Shaping a nanobody against a PepSY domain-containing protein

The starting design is a 126-residue nanobody that lies along a strand of its target, a PepSY domain-containing protein from Chloroflexota. All structures here are models, and each mutation's effect on binding is computed rather than measured.

Target: MSPSETASQAAQAELARRLNVSAEQIQVVSIESVEWPDASLGCPQPGQMYIQVITPGYKVTLSAAGQRYEVHTDLKGRAVMCR

Starting nanobody: QVQLVESGGGPVEAGGSLRLSCAASGRPNFILVLAWFRQAPGKEREFLSVLNDLFNSISIADSVKGRFTMSRDPAKITVYLQMNGLKPEDTAVYYCAASKIYRQDADSPVEQYGDWGQGTQVTVSS

Modelled complex:
Amino acid sequence: MSPSETASQAAQAELARRLNVSAEQIQVVSIESVEWPDASLGCPQPGQMYIQVITPGYKVTLSAAGQRYEVHTDLKGRAVMCR
Amino acid sequence: QVQLVESGGGPVEAGGSLRLSCAASGRPNFILVLAWFRQAPGKEREFLSVLNDLFNSISIADSVKGRFTMSRDPAKITVYLQMNGLKPEDTAVYYCAASKIYRQDADSPVEQYGDWGQGTQVTVSS
Repeated sequence: MSPSETASQAAQAELARRLNVSAEQIQVVSIESVEWPDASLGCPQPGQMYIQVITPGYKVTLSAAGQRYEVHTDLKGRAVMCR
Repeated sequence: QVQLVESGGGPVEAGGSLRLSCAASGRPNFILVLAWFRQAPGKEREFLSVLNDLFNSISIADSVKGRFTMSRDPAKITVYLQMNGLKPEDTAVYYCAASKIYRQDADSPVEQYGDWGQGTQVTVSS
């Protein structure tokens, strides 16, 4: 699998877990290749420290039940949602 | 930064065929979308075809559907445009373009592509 395929699957899996739905109920709206400034993948948590290294990844916009969600990933399938 | 190099253009008689190539280098894994455009003299760049690397899917513009096909070399990020049944109206500079953004929506405006090749001239004589 390419890094973008890995990221898309990881993002869909993370959203599916969050919403308690199957991945089949999730559609990809957009994907953007990004360079995150650190290991937080653009989702820093208050009081957390992150390794300050540019982290290549993706910003994945997904749709489920008419709602849109943004998931941030690295190249290796780590996926986080800021909300 | 991604570098794109087109090749395979040249003169061709009407009804003939050409195969254009676009080789990507630099940071090819950053590319999500590869597309072909053309620009005839005095006209704006026209979308021809697009490959979406995420779904390994290809779309062709209606204006050239049935005559042009897009494909890729599975071993590397090289895409091709096979052009059959060429007409004088196909005379243009042909460009390869890359985007770091994939969108499900059908529109693929020129502004979405951040990296462009220098172009290869196709000249179709009657």

Both chains are numbered sequentially, without an antibody numbering scheme. In CDR3, the nanobody's K100, Y102 and Q104 form backbone hydrogen bonds with target S33, I31 and V29. CDR1 covers target I31 through E35 and Y58, while L54 in CDR2 touches target S4 and I31. Every mutation is in the nanobody, and each design is compared with the parent sequence, the best one so far.

What does Q104V do in CDR3? Result: predicted affinity falls. Valine keeps glutamine's backbone hydrogen bond and packing with target V29, so the contacts do not explain the drop.

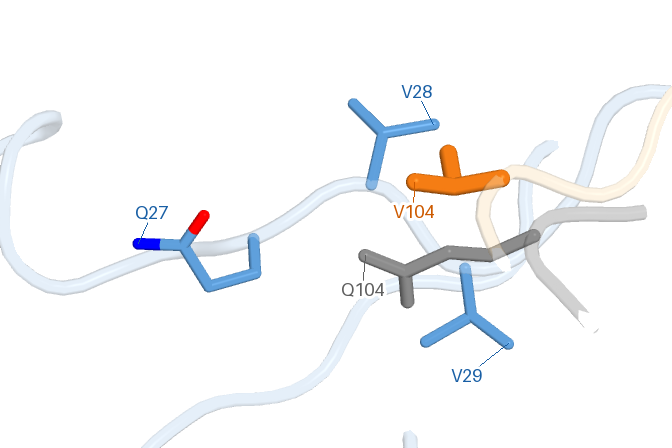
Q104V near target Q27, V28 and V29, with the old side chain gray, the new one orange and the target blue. These views use one predicted model apiece and draw its polar contacts as dashes; the text follows the consensus of the predictions, so the two can differ.

How do N29Y in CDR1 and L54T in CDR2 fare together? Result: predicted affinity rises sharply, and this design becomes the parent sequence. N29 only grazed target Y58, whereas tyrosine packs against target P3, P56 and L75 and hydrogen-bonds to E35 and, through backbone, Y58. T54 keeps leucine's packing against target S4 and I31 and adds a hydrogen bond to S4. Either mutation, or both, could account for the gain.

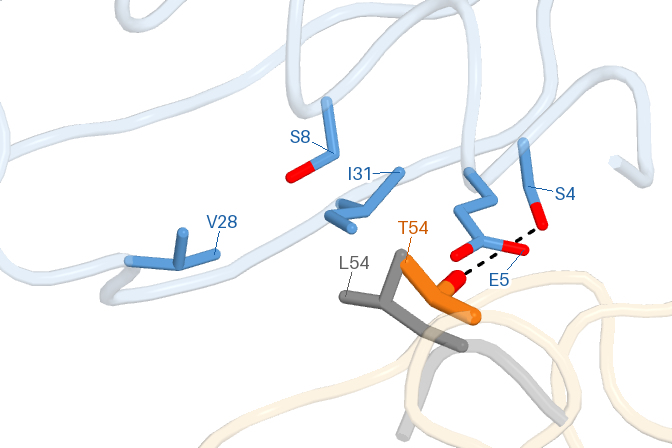
L54T near target S4, V28 and I31.

What follows from I101L in CDR3? Result: predicted affinity is much lower. The nanobody shifts, residue 101 leaves target E32 for I51, and nanobody D53 loses its hydrogen bond to target S4. Isoleucine branches next to the backbone, which favors an extended chain and may help hold this loop in place.

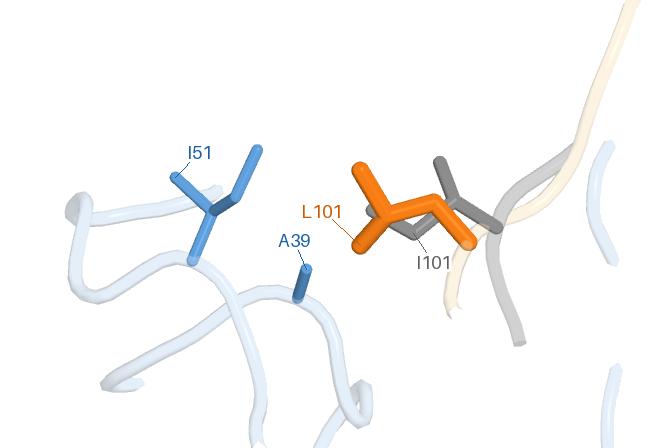
I101L near target A39 and I51, with the old binder laid onto the new pose.

What about F55L in CDR2? Result: it is predicted to impair binding. Phenylalanine rests against target V28, but leucine makes no lasting contact, perhaps because it is too short.

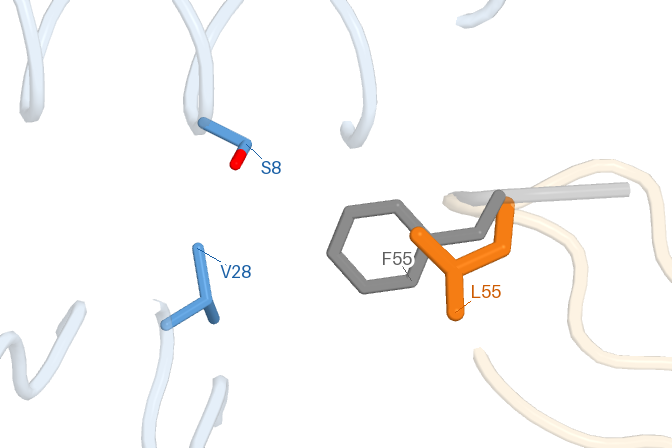
F55L near target S8 and V28.

How does Y102W in CDR3 compare? Result: predicted affinity rises, and W102 joins the parent sequence. Tyrosine packed against target I31 alone, while tryptophan also covers V28 and S30 and keeps the backbone hydrogen bond to I31. Its broader ring system probably buries more of the strand.

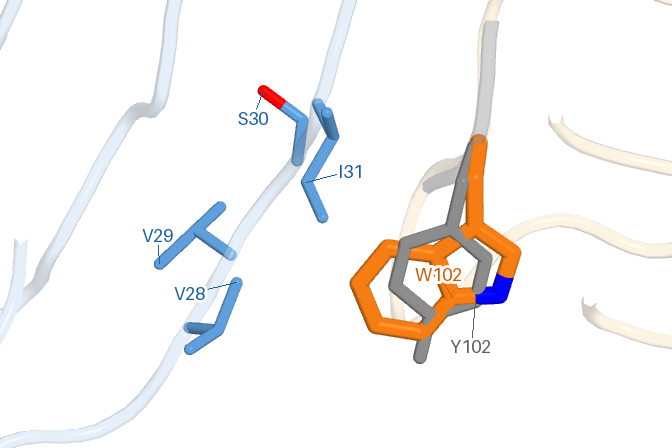
Y102W near target V28, S30 and I31.

What happens with T54P in CDR2? Result: it is predicted to improve binding and is carried forward. Proline gives up threonine's hydrogen bond to target S4 but still packs against S4 and I31. Nanobody F30 gains contact with target V34, and W102 with V29. A stiffer loop may seat the nanobody better.

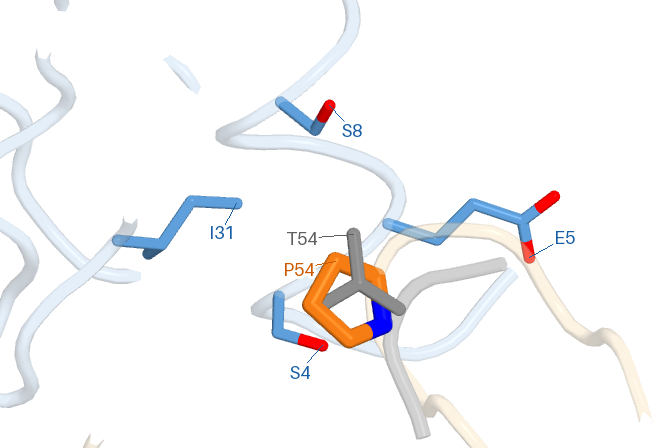
T54P near target S4 and I31.

What is the effect of L32S in CDR1? Result: predicted affinity is lower. Serine trades leucine's packing against target I31, E32 and Y58 for a hydrogen bond to S33, and nanobody W102 loses touch with target V29. One polar bond apparently cannot replace that nonpolar cover.

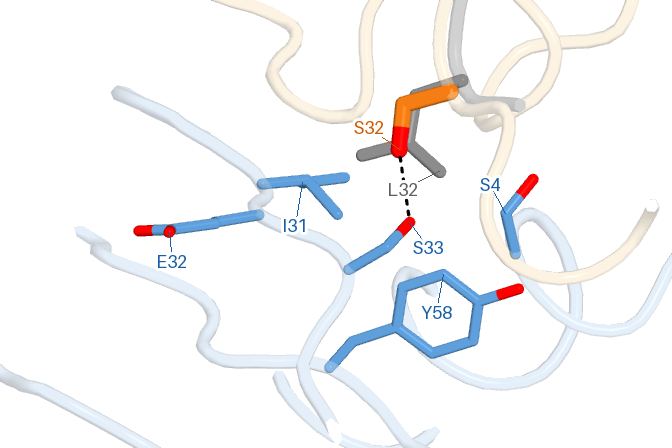
L32S near target I31, E32, S33 and Y58.

How does W102Q in CDR3 fare? Result: predicted affinity falls steeply. The backbone hydrogen bond to target I31 survives, but tryptophan's packing along V28 through I31 disappears. That loss seems to outweigh a hydrogen bond regained between nanobody Y29 and target E35.

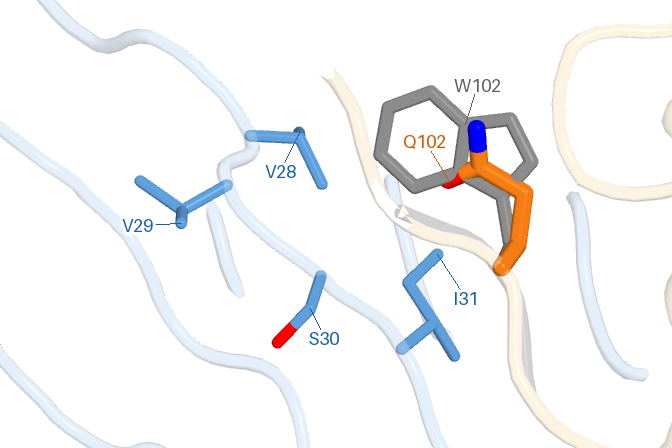
W102Q near target V28 through I31.

What comes of combining F30R in CDR1 with Q104F in CDR3? Result: the pair is predicted to impair binding severely. In the parent sequence, F30 lies over target S33 through E35, and Q104 hydrogen-bonds to target Q27 and V29. The mutant cannot be placed reliably, so its contacts are unknown and neither mutation can be singled out.

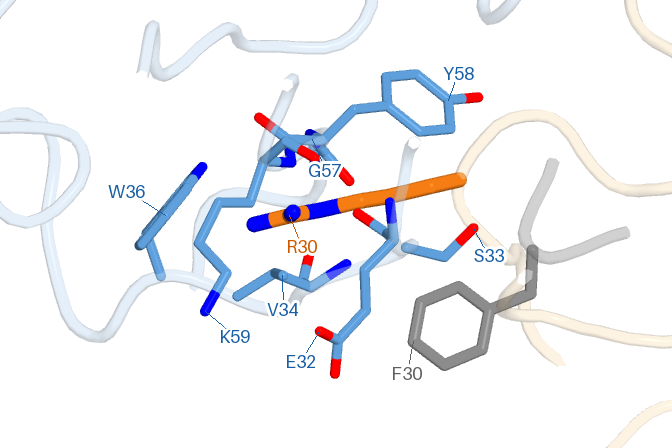
F30R near target S33, V34 and Y58, with the variant laid onto the earlier design's pose.

What does F30W do in CDR1? Result: predicted affinity is about the same, and F30 stays. Both rings pack against target S33, V34 and E35, with the same backbone hydrogen bond to S33. Nanobody Y29 gains contact with target P3, and K100 a salt bridge with E32, without evident benefit.

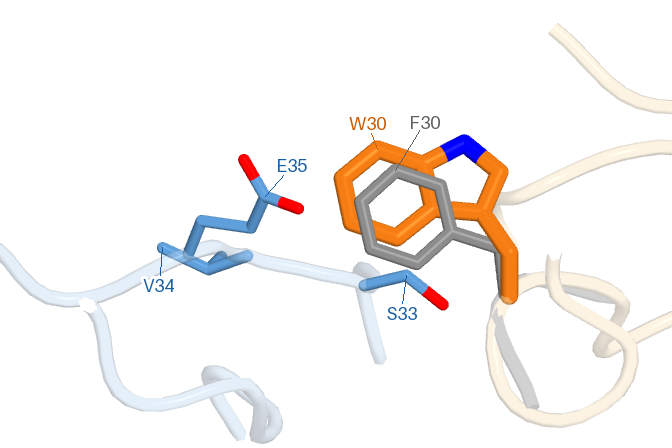
F30W near target S33, V34 and E35.

And V110P, further along CDR3? Result: predicted affinity is essentially unchanged, so V110 remains. Neither residue makes steady contact with the target, which probably explains the tolerance.

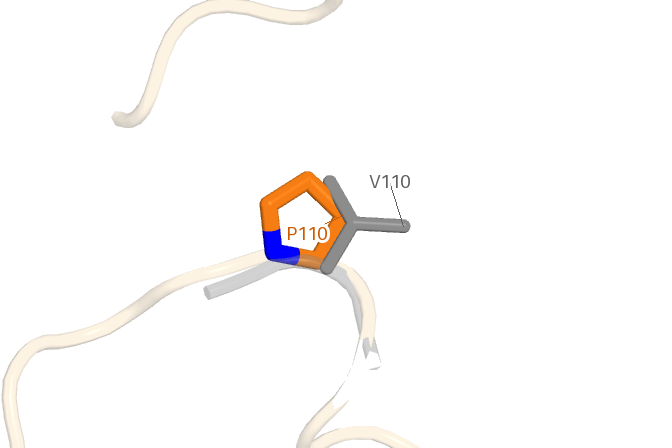
V110P, with no target residue close enough to draw.

How does I101V in CDR3 compare? Result: predicted affinity holds roughly level, and I101 is kept. Valine packs against target E32 just as isoleucine does. Both branch next to the backbone, unlike leucine, suggesting that shape matters here.

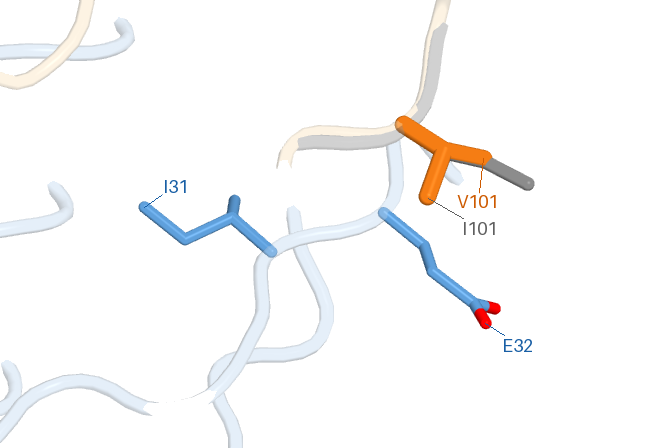
I101V near target I31 and E32.

What happens with W102L in CDR3? Result: predicted affinity falls. Like glutamine, leucine keeps the backbone hydrogen bond to target I31 but loses the packing along V28 through I31. Nonpolar character alone seems insufficient without a broad ring.

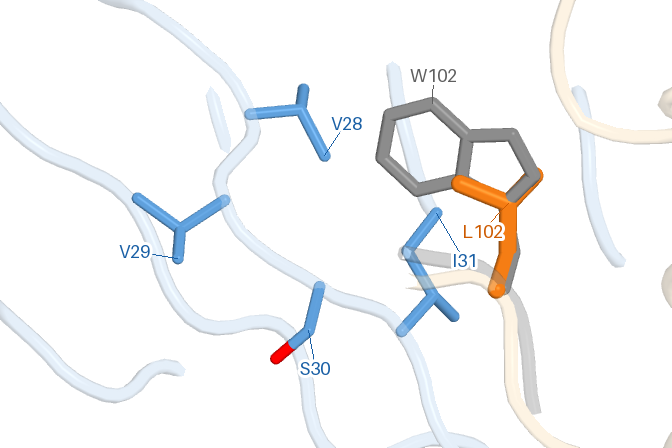
W102L near target V28 through I31.

What about R27K in CDR1? Result: predicted affinity changes little, and R27 stays. Lysine preserves arginine's salt bridge to target E35, so either positive side chain appears to serve.

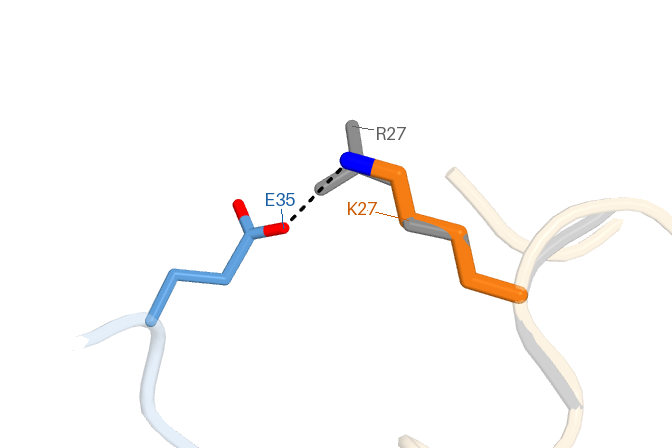
R27K near target E35.

How do F55M in CDR2 and R103H in CDR3 fare together? Result: they are predicted to impair binding. Methionine still packs against target V28, and histidine settles against target S30, which arginine only brushed. Nanobody W102, however, loses contact with target V29. That may contribute, but the two mutations cannot be separated.

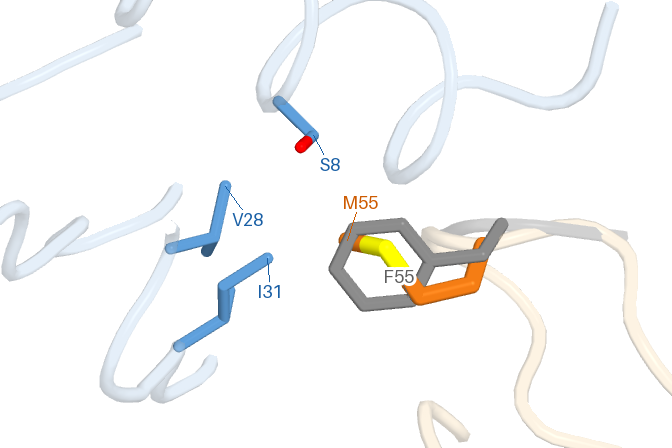
F55M near target S8, V28 and I31.

What follows from L32F in CDR1? Result: predicted affinity is far lower. Phenylalanine adds target S4 and S33 to leucine's contacts, but nanobody Y29 loses target P56, F30 exchanges V34 for P56, and P54 loses S4. The ring probably crowds its neighbors, so with serine also faring worse, leucine looks well sized.

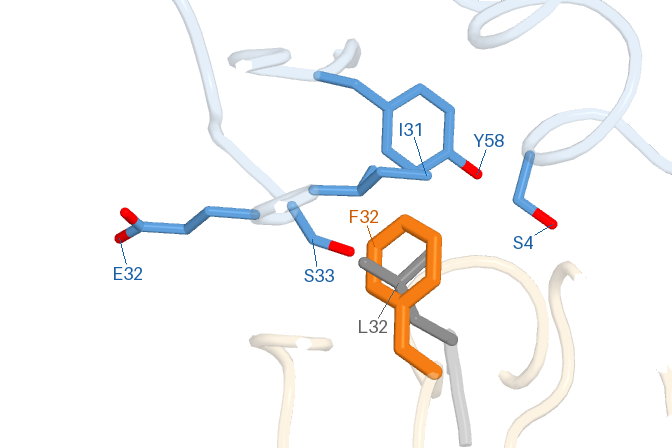
L32F near target S4, I31, S33 and Y58.

The best design overall carries N29Y, L54P (by way of threonine) and Y102W. Its interface is modelled confidently, and its predicted affinity is far higher than the starting design's.

Final nanobody: QVQLVESGGGPVEAGGSLRLSCAASGRPYFILVLAWFRQAPGKEREFLSVLNDPFNSISIADSVKGRFTMSRDPAKITVYLQMNGLKPEDTAVYYCAASKIWRQDADSPVEQYGDWGQGTQVTVSS

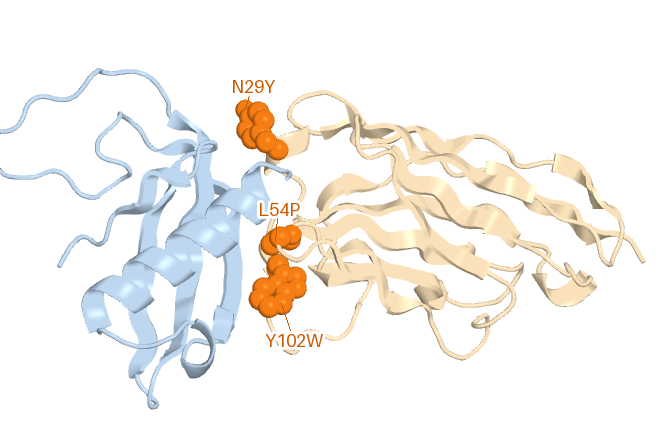
The final complex, with the target pale blue, the nanobody pale orange and side chains that differ from the start as orange spheres.

Against this target, the predictions favor backbone pairing from nanobody positions 100, 102 and 104 to target S33, I31 and V29, supported by well-fitted side chains. They favor tryptophan at 102 over target V28 through I31, isoleucine or valine at 101 against E32, and glutamine over valine at 104, beside Q27. In CDR2, they favor proline at 54 against target S4 and I31, and phenylalanine at 55 against V28. In CDR1, they favor a positive charge at 27 for target E35, an aromatic ring at 30 over S33 through E35, and leucine at 32 against I31, E32 and Y58. Tyrosine at 29 covers target P56 and L75, though it was never tested alone.

The predictions argue against glutamine or leucine at 102, leucine at 55 or 101, and serine or phenylalanine at 32. An added contact may be worth little if it displaces the packing around it.